# Editing a minibinder against McbR

The target is the HTH-type transcriptional regulator McbR from Streptomyces smaragdinus.

Target sequence: MVTMSDAVAMPYVALTKTEIAYKIIRKDIVEGVLRPGMIIDQEALAVRLGLSTTPVREALRLLESEDLVISRRHRNTVVAPLDLEQLKDTYNVRMELDPKAVALGARVATPEQRKEIKKLLVLAEMDQTPVEGLHSNRAMHRAMYSSCGNAVLVQILDNLWDRCDRYRVATLRDEEQVKVAIDEHRLIVDAFVAGESEEAARLMLEHVSASFERIDHSAIDADG

Starting binder sequence: MRRRDRRLDEIERREEIAYYARIFLNAVRYLRNNGDGMSDEVIELVVDIMESAFEKLVERLQQ

This is the structural model for those sequences.
């Protein structure tokens, strides 16, 4: 696991073959290179990555635990189809947990964590590709909720945010939605770093709810 | 031991170099596009981002 103390980058140094395969395949799924419902050819992936099928299979098991792929009967693995009901359920849990974690973090974050969060806000506001924006936005939010000091809550939120990645990346292609989200992020971070825990939580709840509404639900049903 | 493992490692190294370079360039553009209204604190944060990205870029280039 790479520490979040360096908000600028997450180095890939010393990754196992499984971790390398996981990161590449996950990126392909999130970016839409591997589209929802697409059959995943493990042998072709192994050839493409220059790996045996063992680390590829292991990577696919990790992706399955994140609901990004599903194993079909008779050995086919597919990219998980988009699922509006699962997304809705995920956001319902996030609306309970994200604000609570932000409130806790706002009370207990160290000065160093608060400085890092402000730095990550600036990074997230820079002109970036949609995928770069996904990563920088995620790093900013994670720096806030991981400040809560509850490792179990952080692990749960990590999983919930991972489930949302491929739905959220599309909203980052919409310049108007990006501008609105930037304003929302600024308000949340200002309240967070000021230690205004109830205000930060309220703003985070509004942000998570608005983020769900910004995702195009009709497109998910049509693809599902 | 697989010979293609070194090639995969090199691909990732090049991707990290490209990532750090993009962050640096984006920070330059951010300053140029937003500098008129930028507080000293925000300027320092942008400079910190630029410095960190450049240090990582140099580190990866030297490997």
């Amino acid at each position: 696991m790479v520490t979040m103390s360096d908000a600028v980058a997450m180095p890939y140094v010393a990754l196992t073959k499984t971790e390398i395969a996981y990161k590449i395949i996950r990126k392909d799924i999130v970016e839409g290179v591997l589209r929802p419902g697409m059959i995943i050819d493990q042998e072709a992936l192994a050839v493409r990555l220059g790996l045996s099928t063992t680390p590829v299979r292991e990577a696919l098991r990790l992706l399955e635990s994140e609901d990004l792929v599903i194993s079909r009967r008779h050995r086919n693995t597919v990219v998980a189809p988009l699922d509006l009901e699962q997304l809705k359920d995920t956001y319902n849990v996030r609306m309970e947990l994200d604000p609570k974690a932000v409130a806790l973090g706002a009370r207990v974050a160290t000065p160093e964590q608060r400085k890092e969060i402000k730095k990550l806000l600036v990074l997230a506001e820079m002109d970036q590709t949609p995928v770069e924006g996904l990563h920088s936005n995620r790093a900013m939010h994670r720096a806030m909720y991981s400040s809560c000091g509850n490792a179990v809550l952080v692990q749960i939120l990590d999983n919930l945010w991972d489930r949302c990645d491929r739905y959220r990346v599309a909203t980052l292609r919409d310049e108007e939605q990006v501008k609105v989200a930037i304003d929302e992020h600024r308000l949340i971070v200002d309240a967070f770093v000021a230690g205004e825990s109830e205000e930060a939580a309220r703003l985070m709840l509004e942000h998570v709810s608005a983020s769900f509404e910004r995702i195009d639900h009709s497109a998910i049903d049509a693809d599902g | 031991m697989r010979r293609r493992d070194r090639r995969l490692d090199e691909i990732e190294r090049r991707e990290e170099i490209a990532y750090y370079a993009r962050i640096f360039l984006n920070a330059v553009r951010y300053l140029r596009n937003n500098g008129d209204g930028m507080s000293d604190e925000v300027i320092e944060l942008v400079v910190d981002i630029m410095e960190s990205a450049f240090e990582k870029l140099v580190e990866r280039l030297q490997q």

Every structure and binding outcome described here is a computed prediction, and none has been measured.

1. Leu45Phe replaces a leucine on the binder's second helix that rests against target Lys118, Lys119 and Val122. After this edit, the binder is predicted to bind far more loosely than the starting design, which remains the baseline. No reliable placement on the target emerges, so there are no new contacts to read. A flat, rigid ring may follow this surface less well than a branched aliphatic chain.

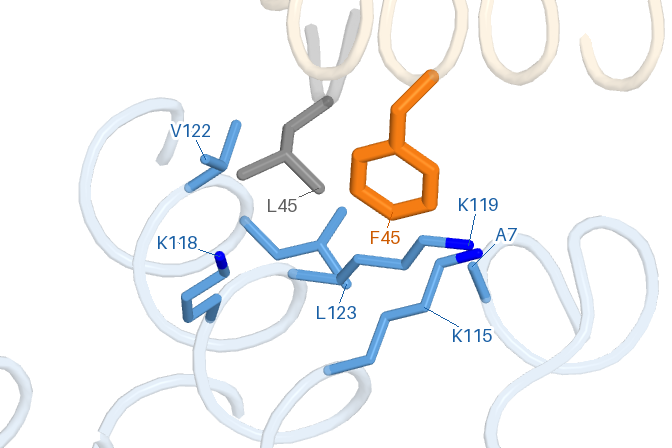
Leu45Phe near target Lys118, Lys119 and Val122, with the old side chain gray, the new one orange and target residues blue. The close-ups each come from a single predicted structure, whose polar contacts are dashed; the discussion ignores those that don't recur across predictions.

2. Leu8Ala and Asp9Ile alter the binder's first helix, where Leu8 touches target Ile20 and Leu51 and Asp9 has no steady partner. Carrying both edits, the modelled complex appears more stable, and this variant becomes the baseline. The binder shifts: its Ala8 meets target Leu49 and Leu51 and forms a backbone-to-backbone hydrogen bond with the former, while its Ile9 takes up target Ile20. Binder Arg7 gains target Leu49 and the Arg48 backbone, and binder Ile11 reaches target Ile24. The small alanine may allow a closer approach while isoleucine preserves nonpolar cover, but neither edit is tested alone.

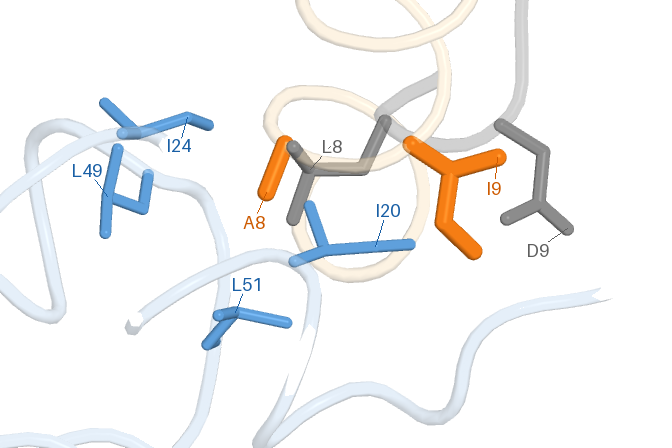
Leu8Ala and Asp9Ile beside target Ile20, Ile24, Leu49 and Leu51.

3. Ala8Leu and Arg22Gln change the alanine lying against target Leu49 and Leu51 and an arginine that forms a salt bridge with target Glu132. In this variant, predicted recognition of the target is poorer. Binder Leu8 touches target Ile20, Leu49 and Leu51, but the backbone hydrogen bond disappears, and binder Gln22 only grazes target Glu132. The binder also moves, undoing the contacts of its Arg7 and Ile9. Added bulk, the lost charge pair or both could be responsible.

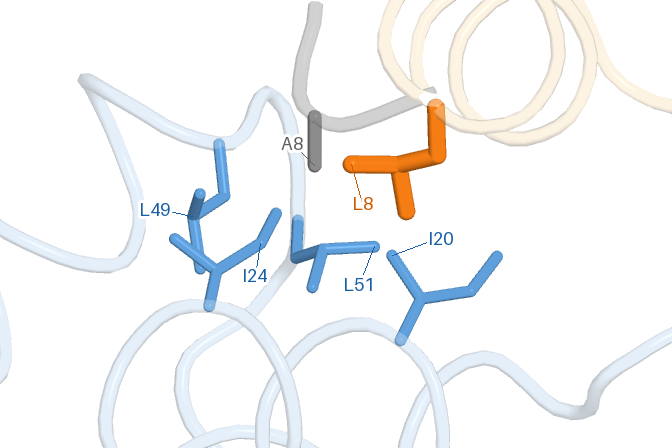
Ala8Leu beside target Ile20, Ile24, Leu49 and Leu51.

4. Glu41Ala removes a second-helix carboxylate that pairs with target Lys118. In this variant, the association with the target is computed to be weaker than in the baseline. The binder finds no dependable bound position. Since the edit stands alone, the salt bridge plausibly helps locate this helix on a lysine-rich stretch of the target.

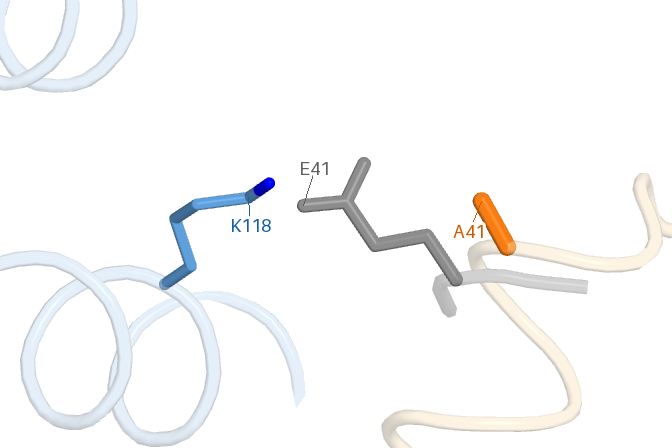
Glu41Ala opposite target Lys118.

5. Leu45Asp puts an acid in place of the leucine, which in the current baseline contacts target Lys115, Lys118, Lys119 and Val122. After this edit, the binder is expected to show a large loss in affinity. The bound arrangement is too uncertain to assign contacts. Although lysines end in positive charges, their stems are hydrocarbon, and together with the valine they probably form a nonpolar patch that a short carboxylate covers poorly.

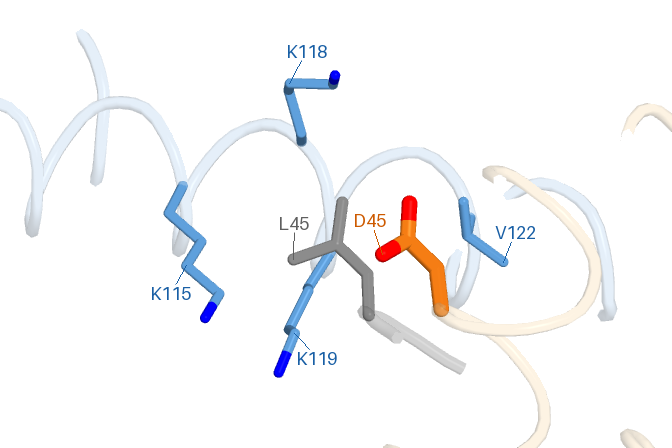
Leu45Asp among target Lys115, Lys118, Lys119 and Val122.

6. Ala8Gln and Tyr19Lys replace the alanine next to target Leu49 and Leu51 and a tyrosine with no lasting target contact. Under these edits, the interface is predicted to weaken. The binder repositions, with its Gln8 touching only target Ile20 and its Lys19 finding no partner. The backbone bond to target Leu49 is lost, along with the contacts of binder Arg7 and Ile9. The resemblance to variant 3 suggests that binder position 8 needs a small residue, though both variants carry a second edit.

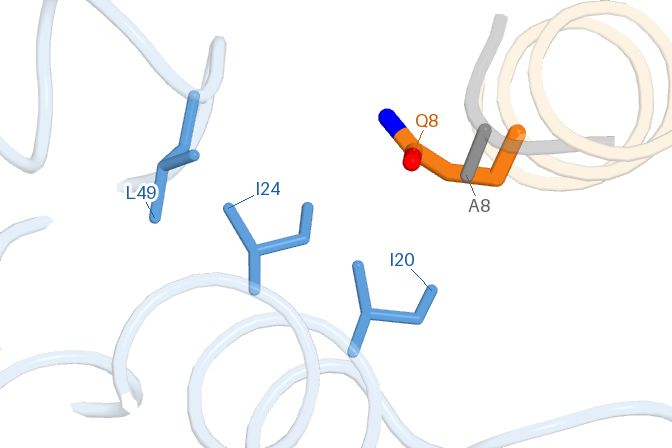
Ala8Gln near target Ile20, Ile24 and Leu49, with the old binder superimposed on the new pose.

7. Ile49Phe changes a second-helix residue nestled among target Lys119, Val122, Leu123 and Met126. After this edit, the binder is expected to bind far more loosely. No well-defined complex results. Both side chains are hydrophobic, so the likely difficulty is fitting the larger ring into the space that isoleucine occupies.

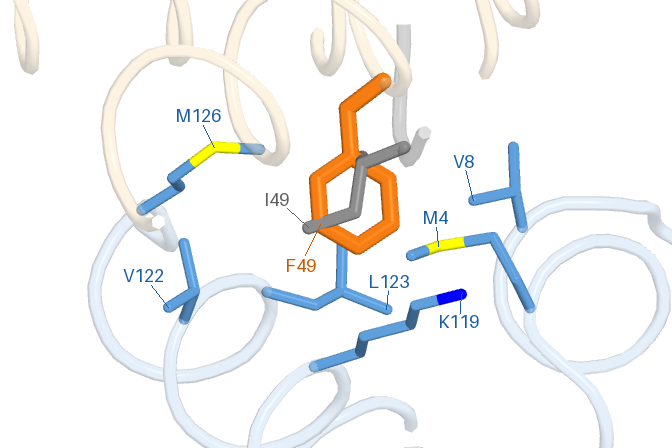
Ile49Phe with target Lys119, Val122, Leu123 and Met126.

8. Glu12Leu replaces a first-helix glutamate that touches target Leu15 and Ile20 and makes a salt bridge with target Lys23. Carrying this edit, the modelled complex appears far more stable, and the variant becomes the baseline. Binder Leu12 lies against target Tyr12, Ile20, Lys23 and Ile24. Binder Ile9 and Arg13 also reach target Tyr12, and binder Arg4 meets target Gly50. Burying a leucine in this largely nonpolar patch seems to be worth more than the charge pair it displaces.

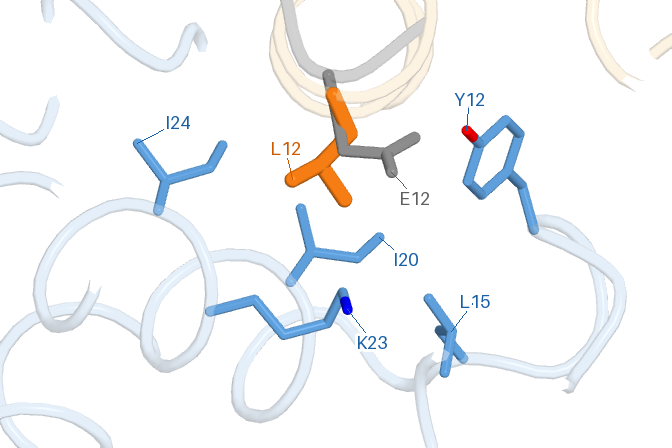
Glu12Leu among target Tyr12, Leu15, Ile20, Lys23 and Ile24.

9. Ile23Leu and Leu45Trp alter an isoleucine that just brushes target Leu123 and the leucine seated on target Lys115, Lys118, Lys119 and Val122. In this variant, computed recognition of the target is poorer. Binder Leu23 reaches target Val8, while binder Trp45 keeps the lysines but exchanges target Val122 for Met4. Among other changes, the salt bridge from binder Glu41 to target Lys118 disappears. The indole may unsettle the second helix, although the effects of the two edits cannot be separated.

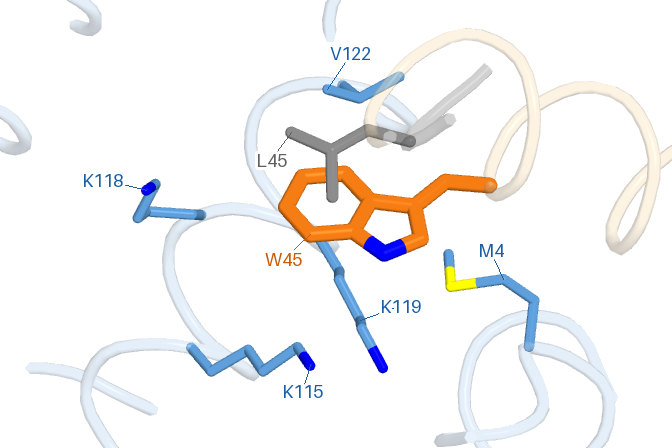
Leu45Trp with target Met4, Lys115, Lys118, Lys119 and Val122.

10. Leu45Gln puts a polar side chain of similar size at the same site, where leucine covers target Val122 and the neighbouring lysines. In this variant, the predicted association is far weaker than in the baseline. Binder Gln45 still touches target Lys118, Lys119 and Val122, but binder Asp48 loses its salt bridge to target Lys115, and binder Glu15 comes near the like charge of target Asp28. An amide can apparently occupy the site without supplying leucine's hydrophobic burial.

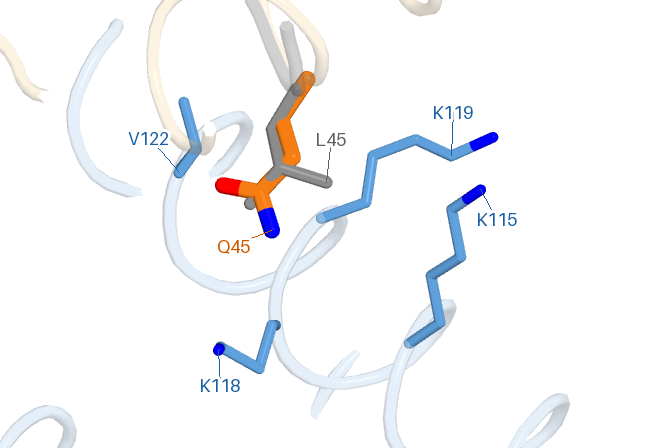
Leu45Gln among target Lys115, Lys118, Lys119 and Val122.

11. Ile9Leu and Leu12Val reshape two binder residues that both touch target Tyr12 and Ile20, the second also reaching target Lys23 and Ile24. After these edits, the binder is expected to lose affinity relative to the baseline. Binder Leu9 keeps only target Ile20, and binder Val12 only target Lys23 and Ile24. Binder Arg13 and Glu16 also let go of target Tyr12. Length and branching therefore seem to matter as well as hydrophobicity, though either edit could account for the loss.

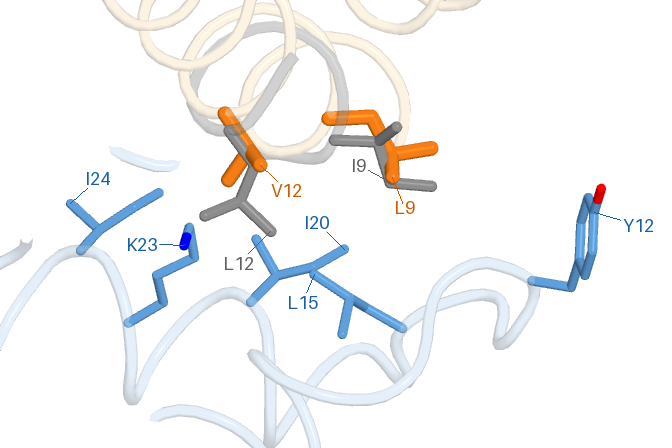
Leu12Val and Ile9Leu beside target Tyr12, Ile20, Lys23 and Ile24.

12. Arg60Leu replaces an arginine near the binder's C-terminus that lies against target Tyr12 and hydrogen bonds to it and to the target Val8 backbone. Under this edit, the interface is predicted to stay about as strong, and the baseline keeps its arginine. Binder Leu60 only skims target Tyr12, and binder Arg13 and Glu16 no longer press against that residue. The lost hydrogen bonds may contribute little overall, perhaps because water can replace them.

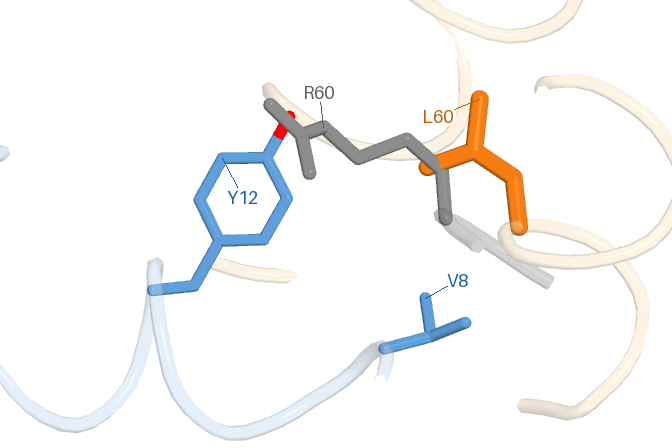
Arg60Leu near target Val8 and Tyr12.

13. Tyr30Val shortens a first-helix residue that spans target Val122 and Met126. After this edit, the binder is predicted to bind much more loosely. Binder Val30 reaches only target Met126, binder Leu45 loses target Lys115, and binder Arg60 loses its hydrogen bond to target Tyr12. New contacts, including a hydrogen bond from binder Ser52 to target Lys119, do not compensate. Valine is probably too short to cover the patch, and it is also a weak helix former.

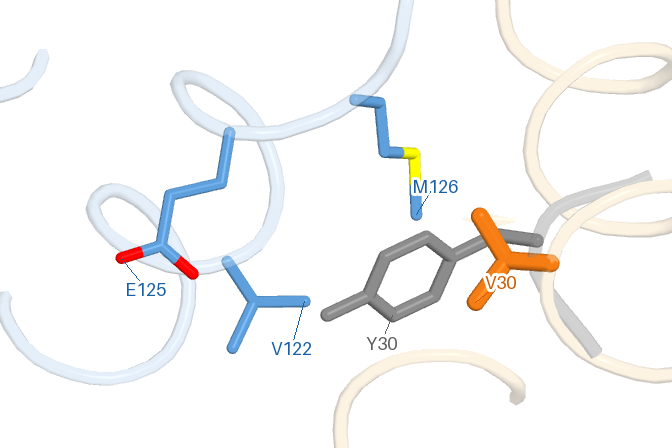
Tyr30Val opposite target Val122, Glu125 and Met126.

14. Glu16Lys and Asp48Gln remove two binder acids: the first touches and hydrogen bonds to target Tyr12, and the second pairs with target Lys115. Carrying both edits, the modelled complex appears far less stable than the baseline. Binder Lys16 has no steady partner, and binder Gln48 makes only glancing contact with target Lys115 and Lys119. Binder Ile9 and Arg13 lose target Tyr12, and binder Leu12 loses target Lys23. Disruption at either site, or both, could explain the result.

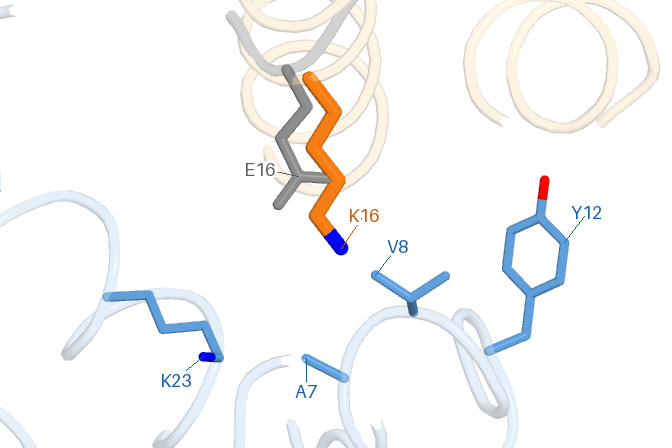
Glu16Lys with target Ala7, Val8, Tyr12 and Lys23.

15. Val46Ala trims a second-helix residue at the fringe of target Val122 and Met126. In this variant, predicted recognition of the target is essentially intact, and the baseline stays unchanged. Alanine makes the same faint contacts, suggesting that the valine adds little to the interface.

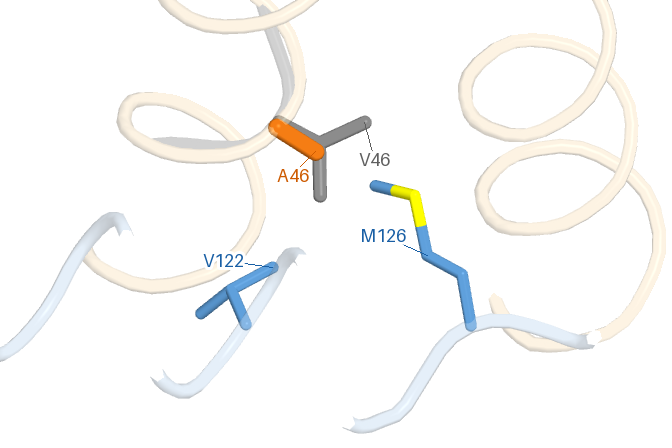
Val46Ala near target Val122 and Met126.

The best design overall is variant 8, which carries Leu8Ala, Asp9Ile and Glu12Leu. It is predicted to bind far better than the starting design, and its interface is modelled with confidence.

Final binder sequence: MRRRDRRAIEILRREEIAYYARIFLNAVRYLRNNGDGMSDEVIELVVDIMESAFEKLVERLQQ

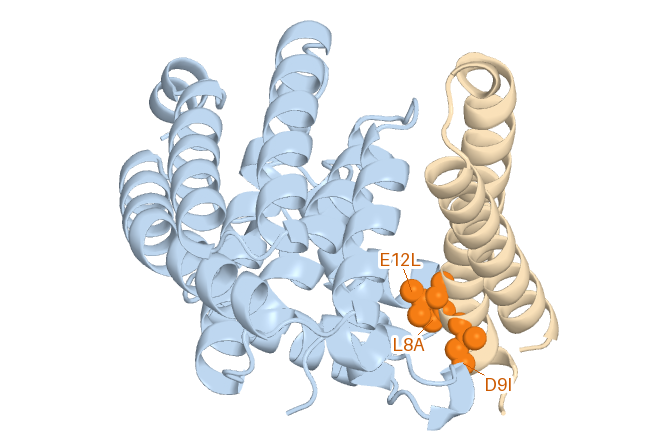
The final complex, with the target pale blue, the binder pale orange and the side chains changed by Leu8Ala, Asp9Ile and Glu12Leu as orange spheres.

The predictions favor a binder that covers two nonpolar regions of McbR with closely fitted side chains. At the first, around target Tyr12, Ile20, Ile24 and Leu49, leucine at binder position 12 gives the clearest gain. Paired edits also support a small alanine at binder position 8, whose backbone bonds to target Leu49, and isoleucine at position 9.

At the second, around target Val122, Leu123 and Met126, they favor keeping binder Leu45 and Ile49, both branched and aliphatic, and the long aromatic reach of binder Tyr30. Acids complete the interface: binder Glu41 faces target Lys118 and, on evidence from a joint change only, binder Asp48 and Glu16 are worth keeping opposite target Lys115 and Tyr12.

Binder positions 46 and 60 tolerate the replacements tried. The predictions argue against aromatic or polar residues at binder position 45, phenylalanine at 49, valine at 30 and probably added bulk at 8. A nearby target lysine is not reason enough to introduce an acid, since leucine is the favored choice at both binder positions 12 and 45.